Student: The site on this bacterial protein-tyrosine phosphatase mixes aromatic rings with charged side chains. How can an antibody cover the rings without stranding the charges away from water?

The target sequence is: MKRKLLFVCLGNICRSPMAEFVMKDLAEKAGRAEDFEIESRGTSDWEHGNPIHKGTQGIFKQYEIPYSQSKASLQIRPEDFGYFDEIYALDSSNYQDLQAMSPASESHKIKMLVETGVPDPWYTGDFEETYRLVKSSCQKILDEM

The starting Fv sequence is: VH: QVQLQESGPGLVKPSETLSLTCTVSGFSVTRGEWHWVRQAPGKGLEWLGVIIYNYETIYNTPFTSRLTISVDTSKNQFSLKLSSVTAADTAVYYCARSKTRYFDHWGQGTLVTVSS VL: EIVLTQSPDFQSVTPKEKVTITCRASQSVFNFLHWYQQKPDQSPKLLIKHADTLESGIPSRFSGSGSGTDFTLTINSLEAEDAATYYCQQYIYGRATFGQGTKLEIK

This is the structural model for those sequences.
């Protein structure tokens, strides 16, 4: 039975798509792609339908991480809380929003991906920092099987 | 429908603090990014700073020592304080919302004159 | 510190003519370049977002193009109501800047 993982940031164009495809790549390289179902969402509809940010695409190209060029920003839906087993917030604001949106029965699924949060590269310009933090945390998720 | 309205004193004395409030209606101040922009008479638009969704602030470099942007969630407002003003700070001040990369709503603007 | 330089600063134009305004960025802003129209004593009004996407309710005679550092606003058949000042604006990495403005007047 697959673990169903959801990564969530504000806009679903920078951090959470990076986490999605980095985690997919780590699982594939470990021969464990069939153990996981991995997606990403935003807490907002601000970027709805927009592609992955070019800065994140740049990281994927630099580190040879496969990704779907058709991936588009999508806000988290009510049914997602029941469907996914683990929901990873990229920062404390995402965490608070997810807790407010979640049914009480599902709120235990919501966790911080990185304890101190992942700084938003849309504001910092530092997509390399985002990759480093995301990769480290995704590797820990993979190792906990 | 989202609406933004600036309010505050139209006259401020040199060396004092300019203080403005933007009242947001039709949208929660906790869900947007909130900017201040000013325009000196006969001049172009000058971005001052933003308070973003996690309450962090980013200020235009010349204003980092004088500018404070804050939010009041109970009143659905955000505000500007600019300390140690001079005549050069005379301008129309606008509040604005960004929705991911562009300013889609603007207040009507309020003129603040810095004069003895 | 991204500087936007518009050209021209001022242009007197004849109705029905095509008008082109350029905006050059000191470094790449990708497609996060937006255009605003400001009439006297009014707030700025969004025309074009993300370099080339027309805002809802804006006439189709307005169009935008470009990416990276070089951007263009075009008014294909100028109308009298288009007399205004036009600003390009970038917003990346949490910091916005505006071009100096281009004032259009009707001959």
């Amino acid at each position: 039975m697959k673990r169903k993982l959801l990564f969530v940031c504000l806009g679903n164009i920078c951090r959470s798509p990076m986490a999605e495809f980095v985690m997919k790549d780590l699982a594939e390289k470990a021969g464990r792609a069939e153990d996981f179902e991995i997606e990403s969402r935003g807490t907002s509809d601000w970027e709805h339908g927009n592609p992955i940010h070019k800065g994140t695409q740049g990281i994927f190209k630099q580190y040879e991480i496969p990704y779907s060029q058709s991936k588009a920003s999508l806000q988290i839906r009510p049914e997602d809380f029941g469907y996914f087993d683990e929901i990873y917030a990229l920062d404390s604001s995402n965490y608070q929003d997810l807790q407010a949106m979640s049914p009480a029965s599902e709120s235990h699924k919501i966790k911080m991906l990185v304890e101190t949060g992942v700084p938003d590269p849309w504001y910092t310009g530092d997509f390399e920092e985002t990759y480093r933090l995301v990769k480290s945390s995704c590797q820990k998720i993979l190792d906990e099987m | 429908q989202v609406q933004l309205q600036e309010s505050g004193p139209g006259l401020v004395k040199p060396s004092e603090t300019l203080s403005l409030t933007c009242t947001v209606s039709g949208f929660s101040v906790t869900r947007g990014e909130w900017h201040w922009v000013r325009q000196a008479p006969g001049k172009g638009l000058e971005w001052l700073g933003v308070i973003i969704y996690n309450y962090e602030t980013i200020y235009n470099t010349p204003f980092t020592s004088r500018l404070t942007i804050s939010v009041d969630t109970s009143k659905n407002q955000f505000s500007l304080k600019l300390s140690s003003v001079t005549a050069a700070d005379t301008a129309v001040y606008y509040c604005a919302r960004s929705k991911t990369r562009y300013f889609d709503h603007w207040g009507q603007g309020t003129l603040v004159t810095v004069s003895s | 510190e991204i500087v936007l330089t518009q050209s021209p600063d001022f242009q007197s134009v004849t109705p029905k003519e095509k008008v082109t305004i350029t905006c050059r960025a000191s470094q790449s802003v990708f497609n996060f370049l937006h255009w605003y129209q400001q009439k006297p004593d009014q707030s700025p009004k969004l025309l074009i977002k993300h370099a080339d996407t027309l805002e809802s309710g804006i006439p189709s005679r307005f169009s935008g193009s470009g990416s990276g550092t070089d951007f263009t606003l075009t008014i294909n058949s100028l109308e009298a109501e288009d007399a205004a000042t036009y600003y390009c604006q970038q917003y990346i990495y949490g910091r916005a800047t505006f071009g100096q403005g281009t004032k259009l007047e009707i001959k």

Tutor: We can compare mutants with the template, meaning the best design so far. All structures and outcomes here come from computed predictions of the interface, not from measurement. HC and LC mark the antibody's heavy and light chains, each numbered sequentially.

Student: HC I58, in CDR-H2, only grazes target Y123. Should HC I58E be considered a downgrade from the template?

Tutor: Yes, a predicted downgrade, so the template stays. The mutant has no reliable pose from which to read contacts. Possibly a carboxylate is a poor neighbor for that aromatic ring, shedding water without gaining a partner.

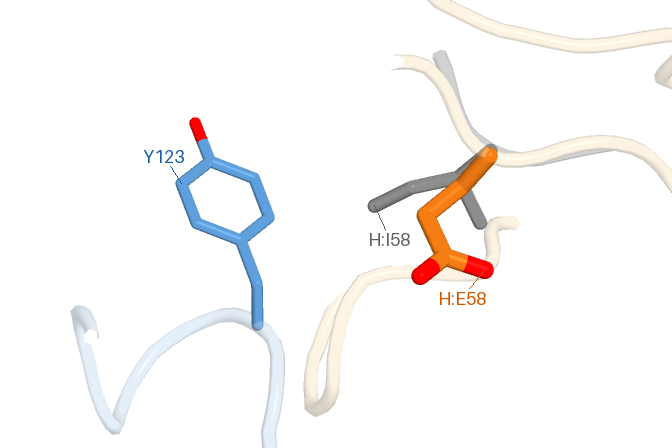
HC I58E near target Y123, with the old side chain in gray, the new one in orange and the target's residues in blue. Throughout, dashed lines are the polar contacts of just the one model drawn; the text goes by what most predictions agree on, which may be fewer bonds.

Student: HC R101, in CDR-H3, forms a salt bridge with target E47 and rests against target W122. Does the antibody bind better with HC R101Y?

Tutor: No, it is predicted to bind worse, and its placement is uncertain. Tyrosine offers a ring but no positive charge, so losing the salt bridge is a likely cost.

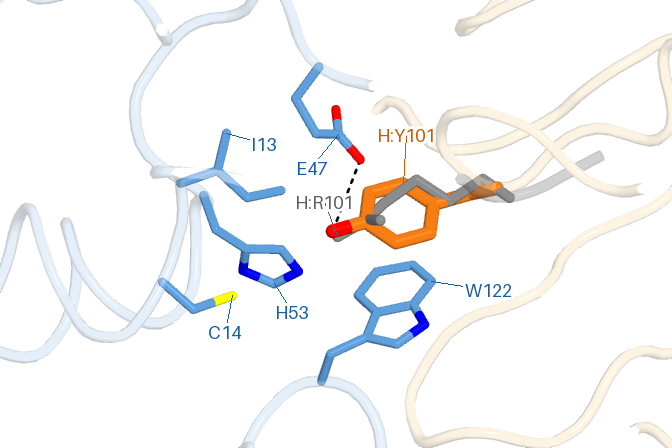
HC R101Y with target I13, E47, H53 and W122.

Student: HC T100 touches target W46, HC R101 has that salt bridge, and LC Y93 lies against target G125 while making a backbone hydrogen bond with target W122. With HC T100Y, HC R101M and LC Y93H together, would you call the binder stronger or weaker?

Tutor: Weaker, by prediction, with no dependable picture of the contacts. Methionine also removes the charge facing target E47, which may contribute, but the three effects cannot be separated.

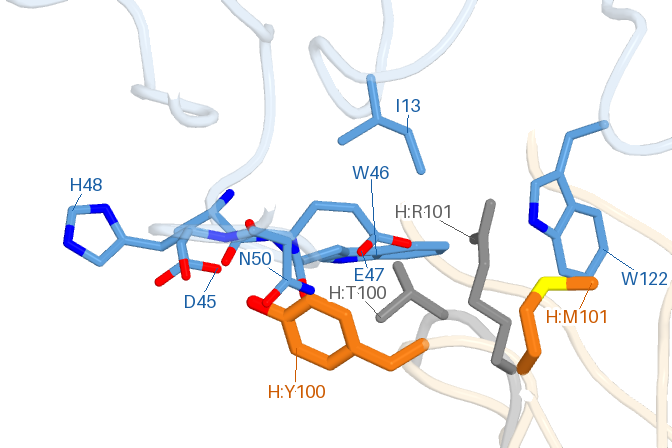
HC T100Y and HC R101M, laid onto the template's pose, with target I13, W46, E47 and W122.

Student: LC F32, in CDR-L1, sits against target H53. Is LC F32Y a step down?

Tutor: No, a predicted step up, and this mutant becomes the template. Tyrosine meets the same histidine, keeping the aromatic contact while adding a hydroxyl. No new hydrogen bond appears, so the contacts leave the gain unexplained.

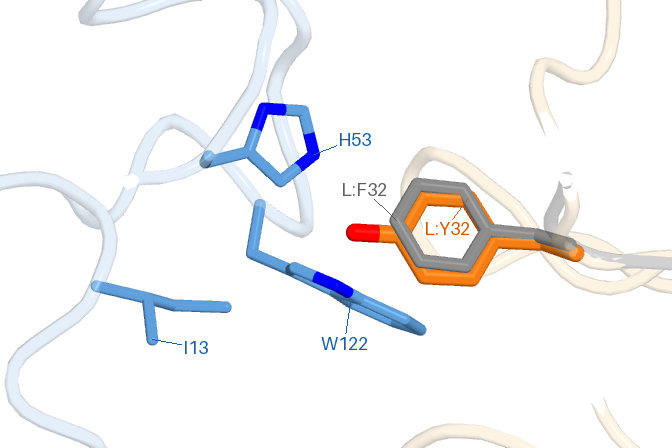
LC F32Y with target I13, H53 and W122.

Student: HC I52 leans on target Y123, while HC K99 and HC T100 both meet target W46. Does combining HC I52L, HC K99L and HC T100M improve binding?

Tutor: No, computed binding is far worse, and no trustworthy pose emerges. The mutant shifts a branch point, removes a charge and makes CDR-H3 greasier. Any of these might be responsible, but hydrophobicity alone does not seem to satisfy this aromatic surface.

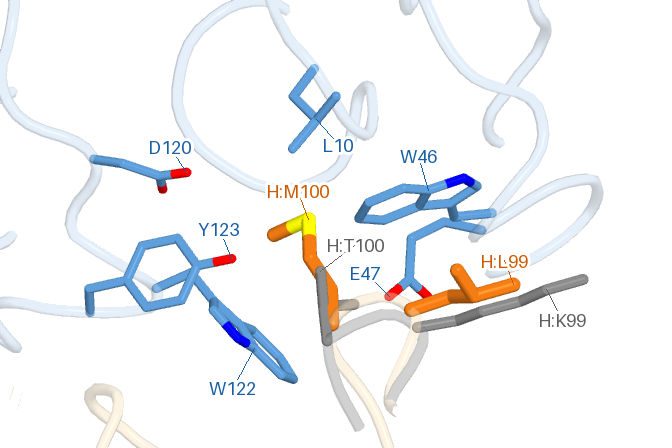
HC T100M and HC K99L with target W46, E47, D120, W122 and Y123.

Student: HC E33 contacts target W46 and Y123, hydrogen bonding to the latter. HC I52 also touches that tyrosine, and HC R101 pairs with target E47. Would HC E33Y, HC I52F and HC R101N make a stronger or weaker binder?

Tutor: Much weaker in the prediction, with the new contacts unresolved. Two added rings could crowd target Y123, and asparagine cannot keep the salt bridge, though no single mutation can be blamed.

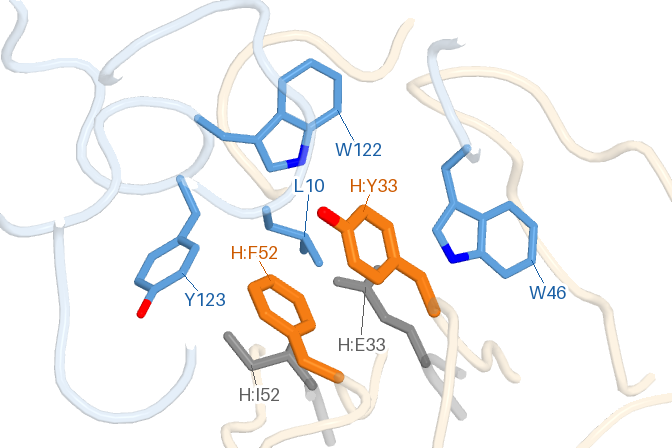
HC E33Y and HC I52F with target L10, W46, W122 and Y123.

Student: HC R101D changes only the arginine that meets target E47 and W122. Would that count as a downgrade?

Tutor: Yes, a large predicted downgrade. The pose is too uncertain to interpret, but aspartate would plausibly replace attraction to target E47 with repulsion. Together with the tyrosine result, this suggests that positive charge matters here, and the template keeps its arginine.

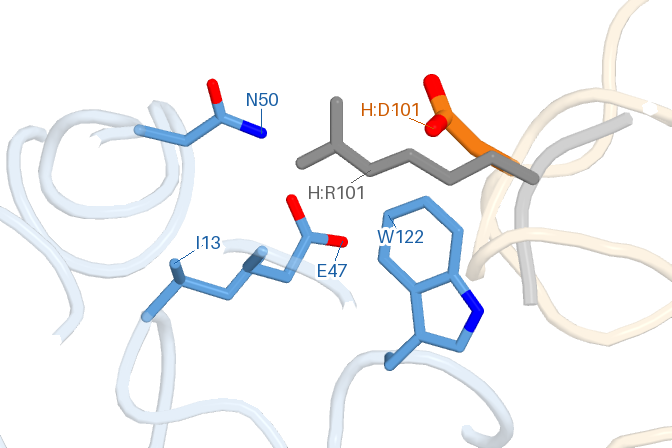
HC R101D with target I13, E47, N50 and W122.

Student: LC F30, in CDR-L1, lies along target K54. Is binding better with LC F30Y?

Tutor: No, it is expected to be worse, so phenylalanine stays. Tyrosine still lies along the lysine, and the contacts show no clear cause. The same substitution helps at LC position 32, so a hydroxyl's value apparently depends on its surroundings.

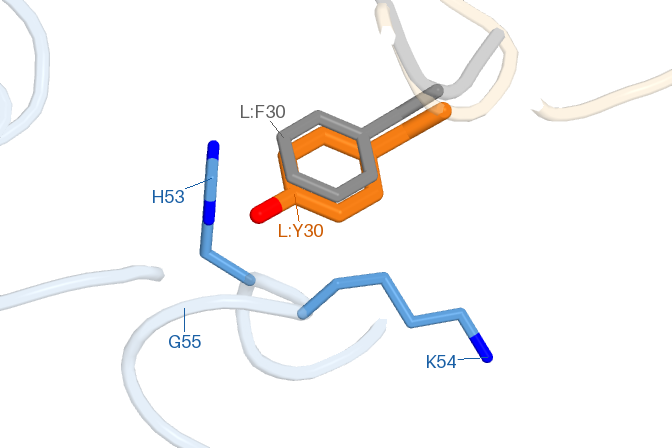
LC F30Y with target H53, K54 and G55.

Student: HC T100, in CDR-H3, touches only target W46. If HC T100R is made, is the result stronger or weaker?

Tutor: Far stronger, as modelled, and it becomes the template. Arginine lies against target L10, W46, W122 and Y123 and forms salt bridges with target E47 and D120. Meanwhile, HC Y53 loses its hydrogen bond to target D120. The likely advantage is that arginine serves both chemistries of the site: its long chain and flat guanidinium group fit among rings, while its charge complements two acids.

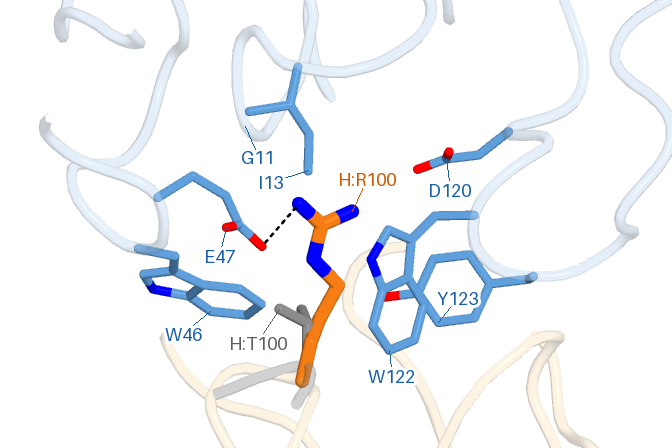
HC T100R with target W46, E47, D120, W122 and Y123.

Student: HC Y55, in CDR-H2, has no lasting contact with the target. Should HC Y55G be considered a downgrade?

Tutor: No, essentially a lateral move in the prediction, and it is not carried forward. Glycine makes no consistent contact either. HC Y53 regains its hydrogen bond to target D120, a reminder that an extra bond need not improve the whole interface.

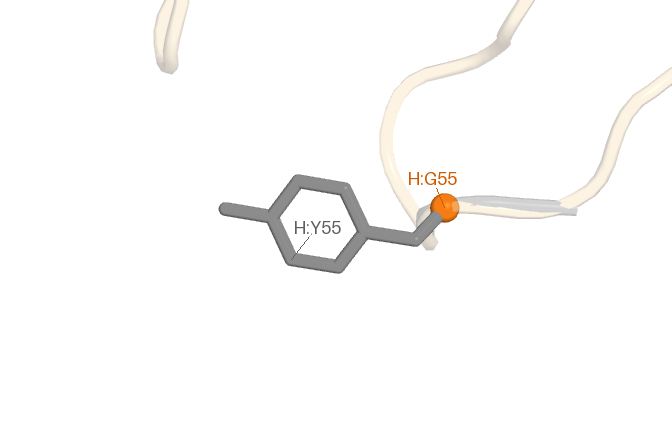
HC Y55G, with no target residue close enough to be drawn.

Student: LC Y93, in CDR-L3, touches target G125 and bonds backbone to backbone with target W122. Does the antibody bind better with LC Y93P?

Tutor: No, predicted binding is far worse. Proline still touches target G125, but the backbone bond to target W122 now comes from LC G94. Proline lacks an amide hydrogen and restricts the backbone, so it may force a less favorable loop arrangement that the replacement bond cannot offset.

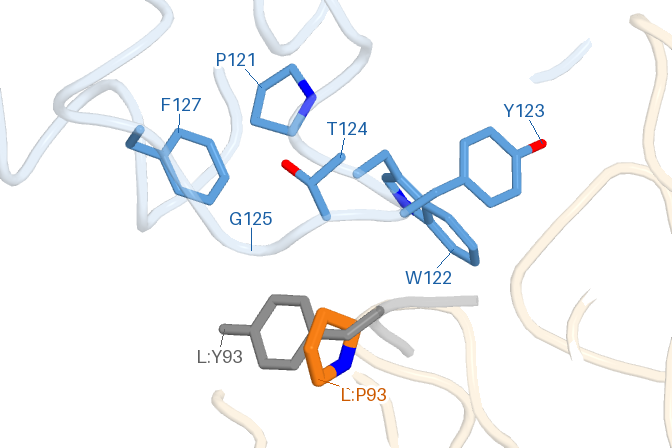
LC Y93P with target P121, W122, Y123, G125 and F127.

Student: LC N31, in CDR-L1, makes no persistent contact with the target. Would you call LC N31D stronger or weaker?

Tutor: Neither; its computed binding is comparable, and the template is unchanged. Aspartate also finds no regular partner on the target, which probably explains why the added charge matters little.

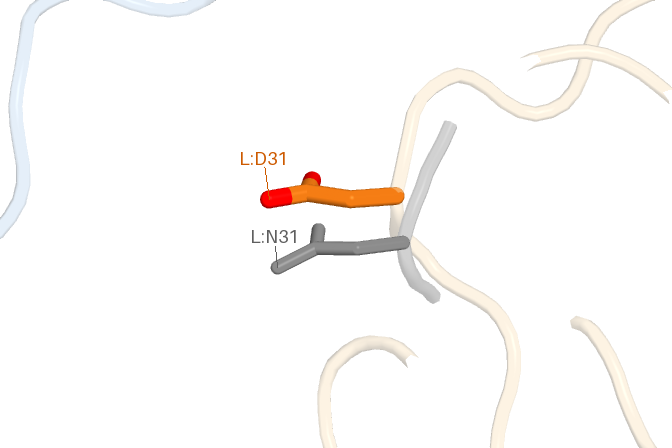
LC N31D, with no target residue near enough to show.

Student: HC G32, in CDR-H1, just brushes target W46. Is HC G32N a downgrade?

Tutor: Yes, a large one by prediction. Asparagine rests against that tryptophan, yet the added contact brings no overall benefit. Perhaps the space is too tight for a side chain, or the loop needs a backbone shape that glycine adopts more easily.

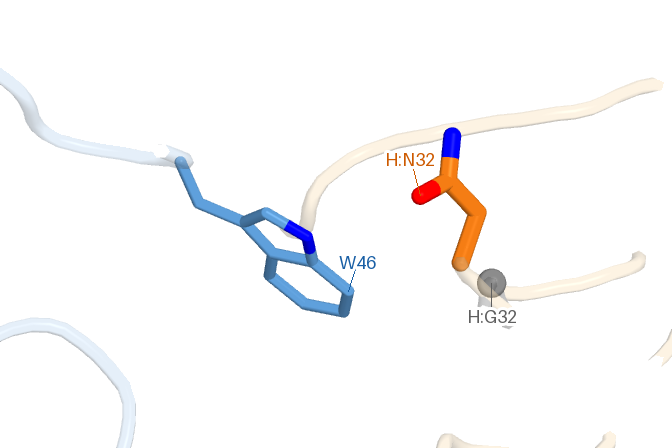
HC G32N with target W46.

Student: In the current template, LC F30 meets target H53 and K54, LC N31 has no stable contact, and LC Y32 meets target H53. Is binding better with LC F30W, LC N31D and LC Y32F together?

Tutor: Yes, it is predicted to be better, and all three are carried forward. LC W30 and LC F32 keep their predecessors' partners, while LC D31 still has none. Tryptophan's broader ring may cover the histidine and lysine more fully. That would fit LC N31D being neutral alone and LC Y32F undoing an earlier gain, but no mutant isolates LC F30W, so the credit belongs to the combination.

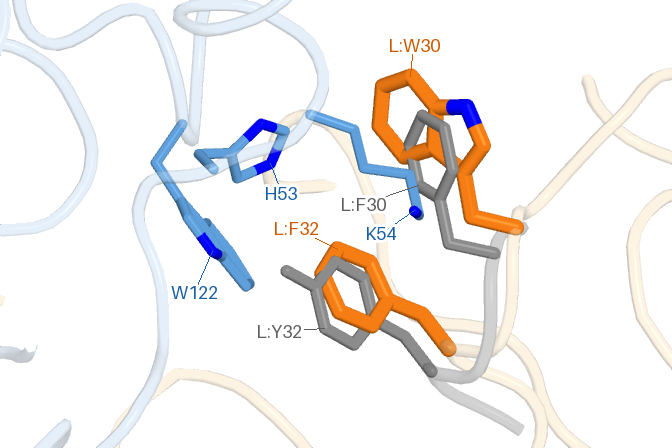
LC F30W and LC Y32F with target H53, K54 and W122.

Student: Which design comes out best overall?

Tutor: That one, with predicted binding far better than the start. It carries HC T100R, LC F30W and LC N31D, with LC position 32 back at phenylalanine.

Its sequence is: VH: QVQLQESGPGLVKPSETLSLTCTVSGFSVTRGEWHWVRQAPGKGLEWLGVIIYNYETIYNTPFTSRLTISVDTSKNQFSLKLSSVTAADTAVYYCARSKRRYFDHWGQGTLVTVSS VL: EIVLTQSPDFQSVTPKEKVTITCRASQSVWDFLHWYQQKPDQSPKLLIKHADTLESGIPSRFSGSGSGTDFTLTINSLEAEDAATYYCQQYIYGRATFGQGTKLEIK

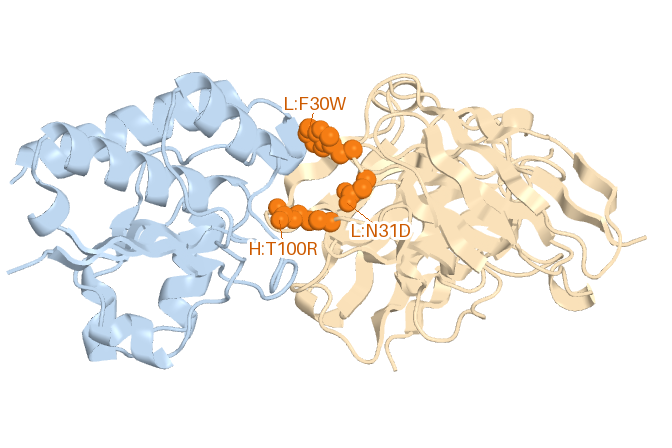
The whole final complex, with the target in pale blue, the antibody in pale orange and side chains that differ from the start as orange spheres.

Student: So what does this target want from a binder?

Tutor: The predictions favor two arginines in CDR-H3: HC R100 among the target's rings, pairing with its E47 and D120, and HC R101 also pairing with target E47. Around them, HC E33 and K99 meet target W46, while HC E33, I52, Y53 and I58 surround target Y123. HC Y53 also hydrogen bonds to target R15 and D91, although most of these supporting residues are never varied alone.

On the light chain, the predictions favor aromatic rings at LC positions 30 and 32, over target H53 and K54, and a backbone at LC 93 that can bond with target W122. HC 55 and LC 31 tolerate the substitutions tried. The predictions argue against removing or reversing the charge at HC 101, and against glutamate at HC 58, asparagine in place of HC G32, tyrosine at LC 30 and proline at LC 93.